Editing a minibinder against an inositol-phosphate phosphatase

The target is an inositol-phosphate phosphatase from Rotaria sp. Silwood2, possibly just one domain of it: MFFFVLIDLGLSQVAGEYGSNREPEVLTAKCHNLRVIIEKVHSVRAIGSAAMNLCMVAEGSCDAYFEYGIHIWDYAAGDLIAREAGAYTCDPSGGPLNLLHRCILCTATKQLAGQISPLLTHVNFPDD

The starting design is a 64-residue minibinder: SRRRRGRMTRATLKRAIKKQSAIIDAADSILRSGSDVVNREIVRKFRANAIVARDILKRFLAAR

Predicted complex (target, then binder):
């Protein structure tokens, strides 16, 4: 679940998903990301579905979503929906999105992505 | 900011729904063809996700 920076981000709602992966390196990054986001945003949510989270950012009900460890078939449709609705999608490290890298940051605006990305610890996965 | 809800208009929602329907139809065509050019289980996963996304958008449209 997960959430919004206290400056203008303090009014933001962020969806973060943490899944079931308990490998120590992945778990450490997930806990760090949760803490840094909780400290800065208005509220954090965990809805449990990449499709739902991306559609909610596209629709405007949620300001940002990030997740690591998803598969391309989980977020390809949502990425298209979000981008065509005018939302911004990228690699959580701030570079262009690559669906094979199994991670995403989706935000209502590019500016918000620039505020969230530096807070996150990046986790790498084998490509799909 | 204050007008986050309603980013997608009814027209935008209908277009997004139509695009997801086209993706689902394309996946169905591939699956009916019997072709092994592509991994059929992966095609089924893409299709399933497109259906979920389309259903979510339909709910947003109904709420407008």
């Amino acid at each position: 679940m997960f959430f919004f920076v206290l400056i203008d981000l303090g009014l933001s709602q962020v969806a973060g998903e943490y899944g079931s992966n308990r490998e120590p390196e992945v778990l450490t990054a997930k806990c760090h990301n949760l803490r840094v986001i909780i400290e800065k945003v208005h509220s954090v949510r965990a809805i449990g579905s990449a499709a739902m989270n991306l559609c909610m950012v596209a629709e405007g009900s949620c300001d940002a979503y990030f997740e690591y460890g998803i598969h391309i078939w989980d977020y390809a449709a949502g990425d298209l929906i979000a981008r065509e609705a005018g939302a911004y999608t990228c690699d959580p490290s701030g570079g262009p999105l690559n669906l094979l890298h199994r991670c995403i940051l989706c935000t209502a605006t590019k500016q918000l992505a620039g505020q969230i990305s530096p807070l996150l610890t990046h986790v790498n996965f084998p490509d799909d | 900011s204050r007008r986050r809800r309603g980013r997608m208009t009814r027209a935008t929602l209908k277009r997004a729904i139509k695009k997801q329907s086209a993706i689902i139809d394309a996946a169905d065509s591939i699956l009916r063809s019997g072709s092994d050019v592509v991994n059929r289980e992966i095609v089924r996963k893409f299709r399933a996700n497109a259906i979920v996304a389309r259903d979510i958008l339909k709910r947003f449209l109904a709420a407008r």

The site is mostly helical. It includes a largely nonpolar stretch at A51, M52, C55 and M56, an aromatic landmark at W73, a hydrophobic side chain at I81, and the acidic E59 and E84. The binder meets it with an N-terminal loop and two helices. All the structures and binding changes here come from a computational model, and none is measured.

The first candidate is N49Q, in the binder's second helix, and predicted binding stays level. Asparagine rests against the target's W73 and D74 and hydrogen-bonds to the D74 backbone. The longer glutamine keeps only W73, which suggests that the hydrogen bond is dispensable. The edit is not kept.

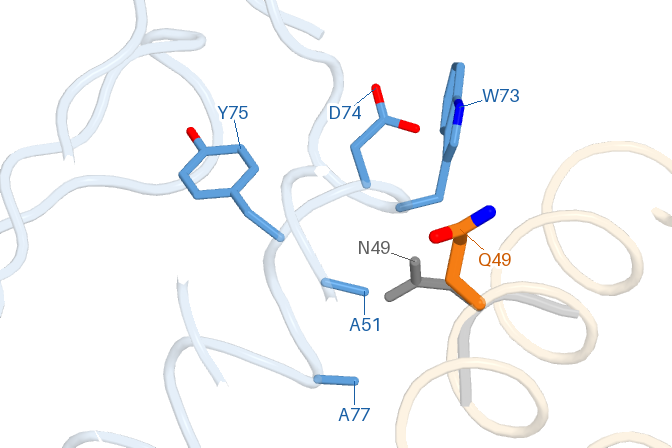
N49Q near the target's W73 and D74, with the old side chain gray, the new one orange and target residues blue. These views use one predicted model apiece and draw its polar contacts as dashes; the text counts only contacts that most of the models share.

Carrying R4P in its N-terminal loop, the binder is greatly improved in predicted binding. Arginine forms a salt bridge with the target's D63, while proline makes no lasting contact, so the contacts don't explain the gain. Proline may help by stiffening the loop. This becomes the best design so far.

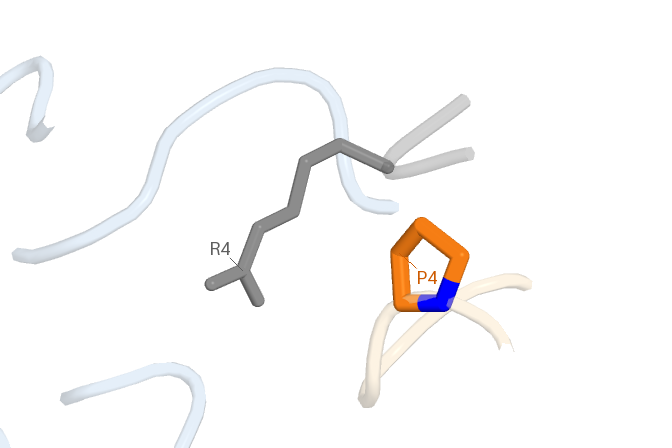
R4P, with the old binder laid onto the new pose and no target residue near enough to draw.

Owing to Q20F in the first helix, the modelled complex weakens sharply. Glutamine lies against the target's I81, but with phenylalanine the model cannot place the binder reliably. The rigid ring may be too bulky here, even beside a hydrophobic partner. Q20 stays.

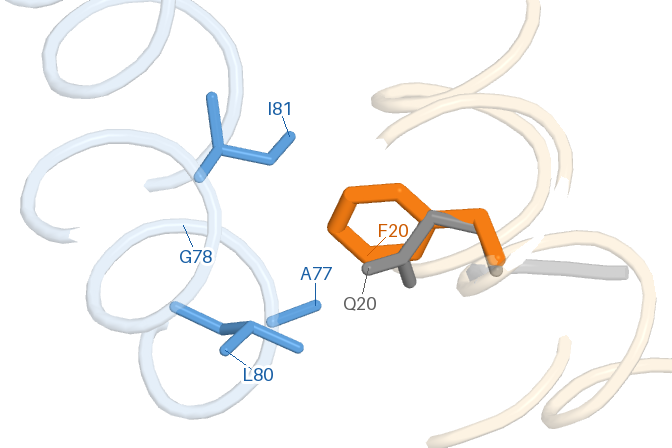
Q20F beside the target's A77, G78, L80 and I81.

After I56A in the second helix, the binder is predicted to hold on more loosely than the best design so far. Isoleucine covers the target's A51, M52 and C55, and alanine reaches only the latter two. The binder's V52 picks up A51 and its L57 picks up C55, while N49 loses its hydrogen bond. A lone methyl probably fills this nonpolar patch too poorly, and I56 is retained.

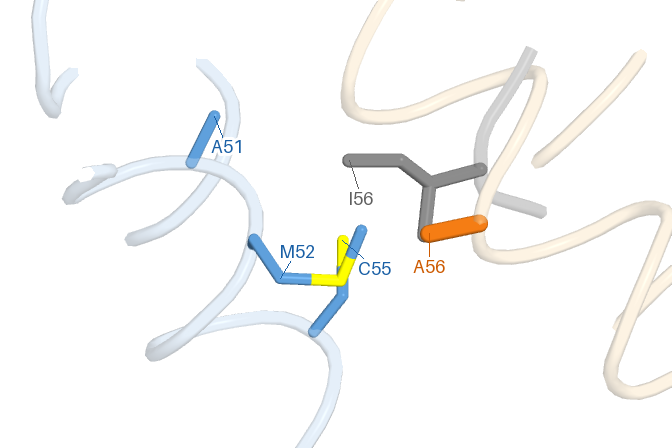
I56A with the target's A51, M52 and C55.

Given N49L, predicted binding drops steeply. Asparagine's contacts with the target's W73 and D74 give way to an uncertain binding position. Since glutamine is tolerated without the hydrogen bond, the trouble is more likely leucine's greasy, branched side chain beside the target's backbone and aspartate. The edit is discarded.

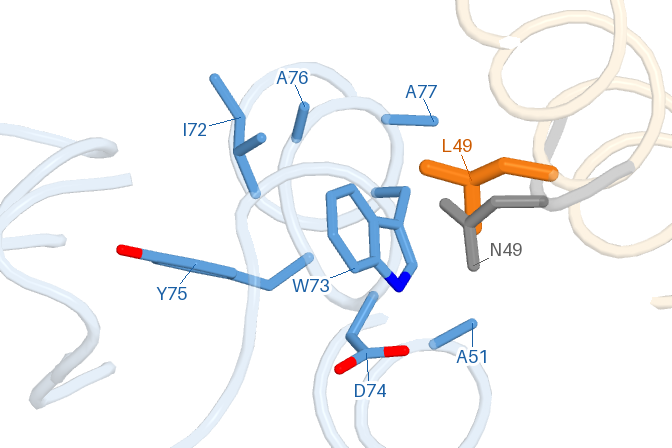
N49L among the target's I72, W73, D74 and A77.

With F60M, late in the second helix, the binder is badly impaired in predicted binding. Phenylalanine lies across the target's C55, M56 and E59, whereas methionine yields no trustworthy arrangement. A flexible chain seems a poor substitute for the flat ring, so F60 remains.

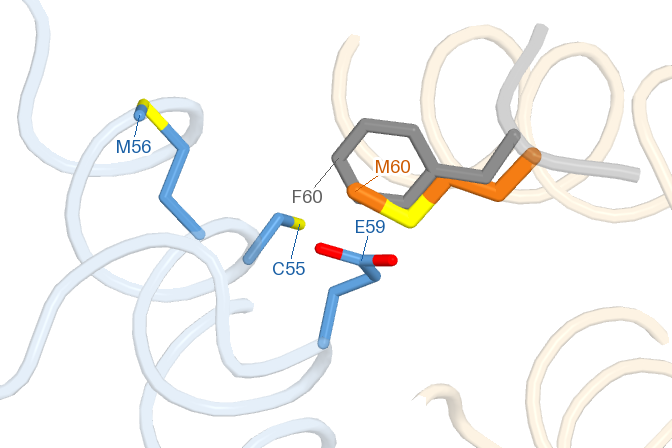
F60M facing the target's C55, M56 and E59.

Owing to I42M, also in the second helix, the computed complex weakens greatly. Both side chains touch the target's W73, so the contacts leave the loss unexplained. Isoleucine's more rigid shape may sit better against the indole ring. The binder keeps I42.

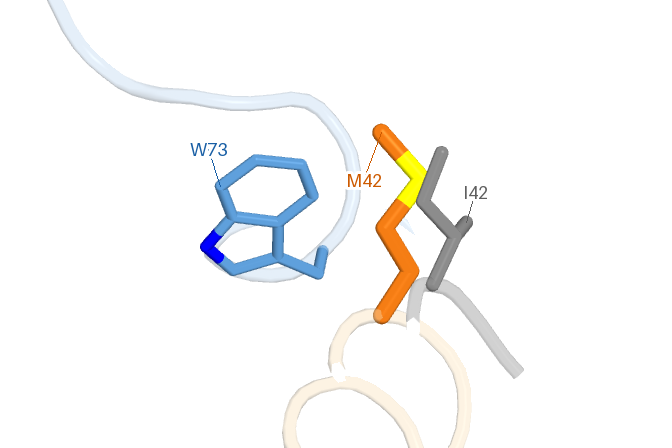
I42M next to the target's W73.

After F60W, the binder is expected to grip far more loosely than the best design so far. Tryptophan keeps the target's C55 and E59 but loses M56. Elsewhere, the binder's I56 comes off A51 and N49 loses its hydrogen bond. The larger ring may disturb how the helix sits, implying that being aromatic is not enough. It is set aside.

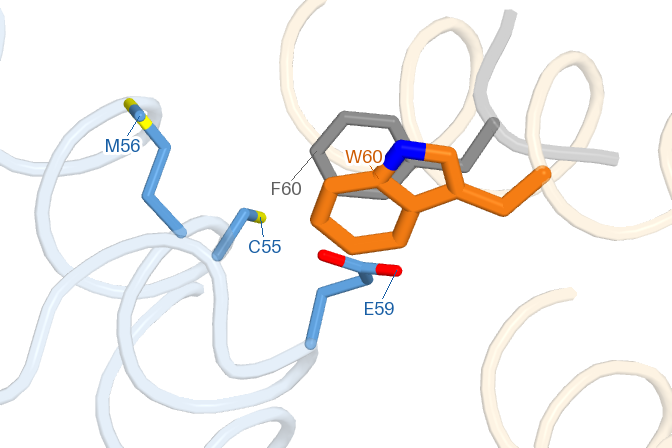
F60W facing the target's C55, M56 and E59.

Given M8Y in the N-terminal loop, predicted binding falls a long way. Methionine nestles against the target's A58, E59 and A85, while tyrosine leaves the binder's placement in doubt. This spot may need a slim side chain that can bend to fit. M8 stays.

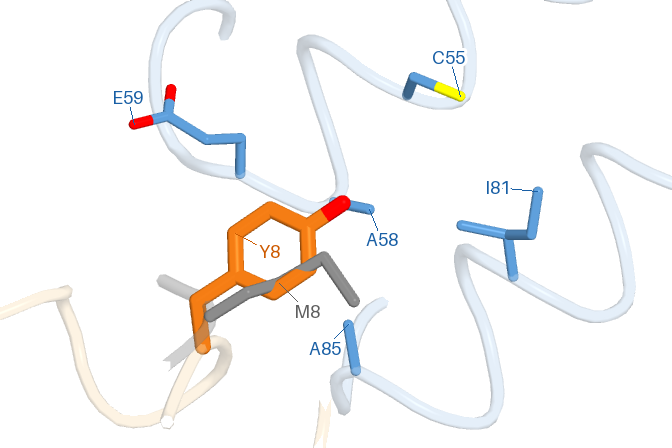
M8Y near the target's A58, E59 and A85.

Carrying R5P in the same loop, the binder is essentially unchanged in predicted binding. Arginine touches the target's A108, and proline has no regular partner. The binder's V52 takes over A51 from I56, and the N49 hydrogen bond goes. A second proline apparently adds nothing, and it is not adopted.

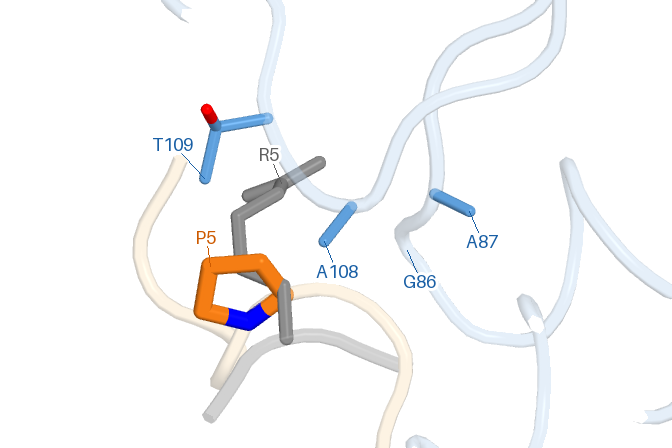
R5P near the target's A108 and T109.

Owing to R7L, further along the loop, the modelled complex weakens. Arginine only grazes the target's A58, E59 and G60, while leucine settles against E59. The binder's N49 also lets go of D74, and I56 of A51. A positive charge plausibly suits the neighboring glutamate better than a hydrocarbon does, so R7 remains.

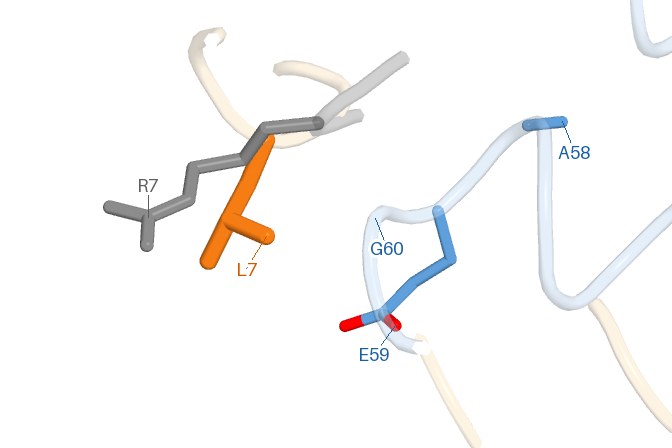
R7L beside the target's A58, E59 and G60.

After A16L in the first helix, the binder is predicted to hold on more tightly than the best design so far. Alanine makes no consistent contact, but leucine reaches the target's I81 and E84. It probably fills vacant space, burying nonpolar surface against the isoleucine and the glutamate's carbon chain. A16L joins R4P in the new best design so far.

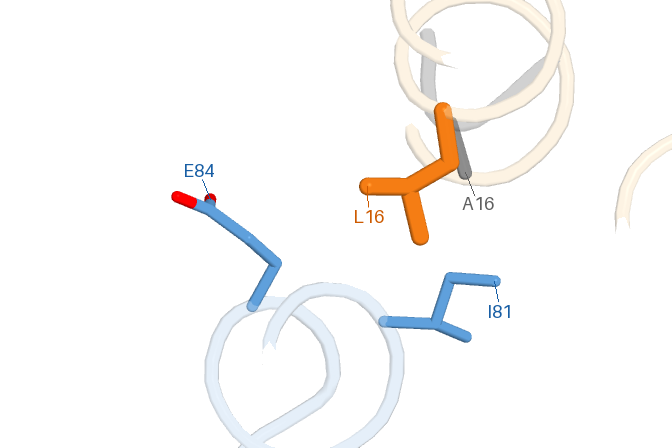
A16L with the target's I81 and E84.

Given F60V, predicted binding drops sharply. Phenylalanine now contacts the target's C55 and E59, and with valine the model finds no dependable fit. As smaller, more flexible and larger replacements all fare badly, the site appears to need phenylalanine's particular size and shape. F60 stays.

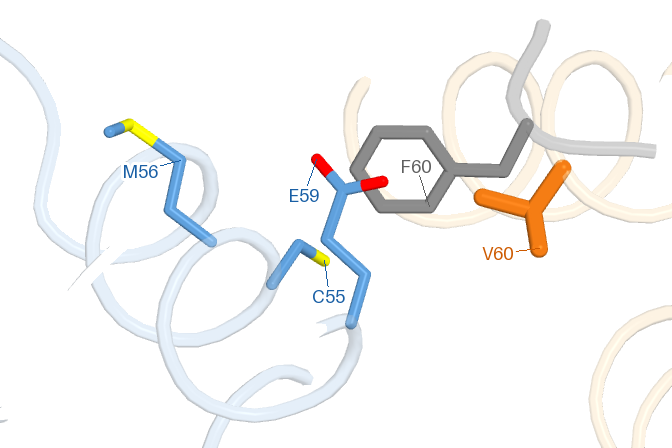
F60V facing the target's C55, M56 and E59.

Carrying I56V, the binder is about unchanged in predicted binding, although its pose shifts. Valine keeps the target's M52 and C55 and leaves A51 to the binder's V52. The binder's N49 stops packing against W73 and moves its hydrogen bond from the D74 backbone to that of W73. Alanine loses A51 too, so valine's extra branched bulk is the likelier reason it is tolerated. The edit is not carried forward.

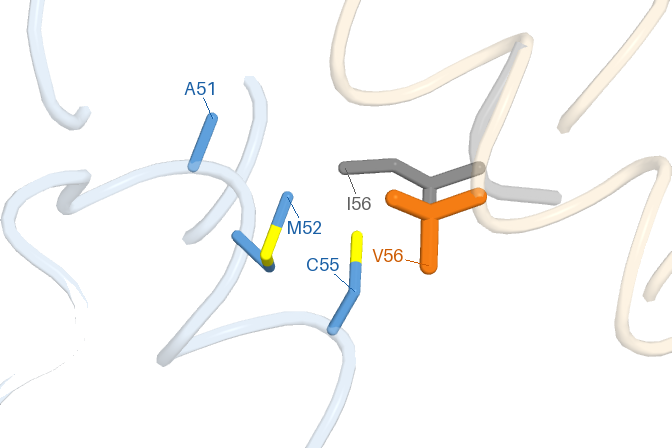
I56V with the target's A51, M52 and C55.

With S1H at the binder's N-terminus, the computed complex stays about as strong as before. Neither serine nor histidine engages the target steadily, which probably explains the indifference. S1 is left in place.

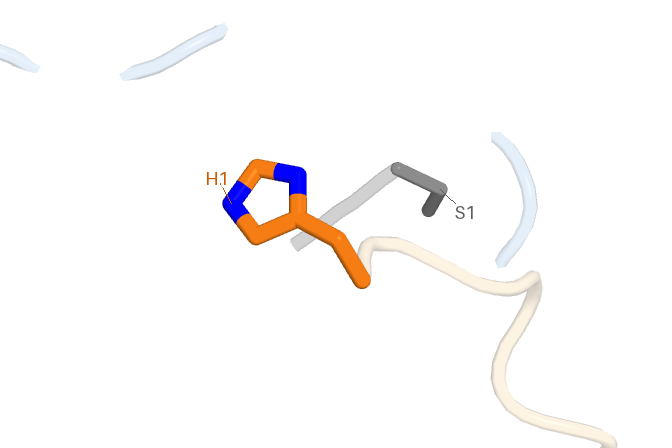
S1H, with the old binder laid onto the new pose and no target residue close enough to show.

After V52E in the second helix, the binder is expected to hold on about as tightly as the best design so far. Valine just brushes the target's A51, while glutamate packs against it and hydrogen-bonds to the target's S49. The binder's G6 and N49 also gain hydrogen bonds to the backbones of E59 and A77, respectively. The cost of stripping water from a charged group may cancel these additions. The edit is not kept.

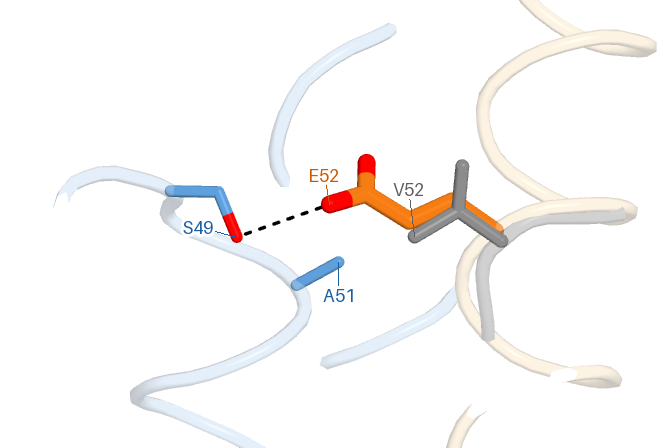
V52E beside the target's S49 and A51.

The best design overall carries R4P and A16L, with a confidently modelled interface and far better predicted binding than the start: SRRPRGRMTRATLKRLIKKQSAIIDAADSILRSGSDVVNREIVRKFRANAIVARDILKRFLAAR

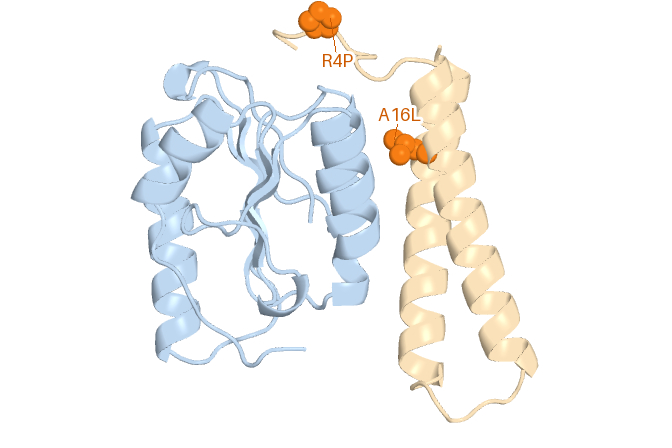
The final complex, with the target pale blue, the binder pale orange and the side chains at R4P and A16L as orange spheres.

The predictions favor closely fitted nonpolar side chains along the binder's second helix: isoleucine at 42 against the target's W73, isoleucine or valine at 56 over M52 and C55, and phenylalanine at 60 against C55 and E59. Position 49 does best with a polar amide. In the first helix, the model favors leucine at 16 and glutamine at 20, both on the target's I81. In the loop, it prefers proline at 4, arginine at 7 and methionine at 8.

The binder's F46 and L57 add packing, while its R15 and K19 pair with the target's E84 and its R64 with E59, though none of these is tested by an edit. The predictions argue against phenylalanine at 20, tyrosine at 8, leucine at 7 or 49, methionine at 42, alanine at 56, and methionine, tryptophan or valine at 60. Here they reward a good fit more than extra hydrogen bonds.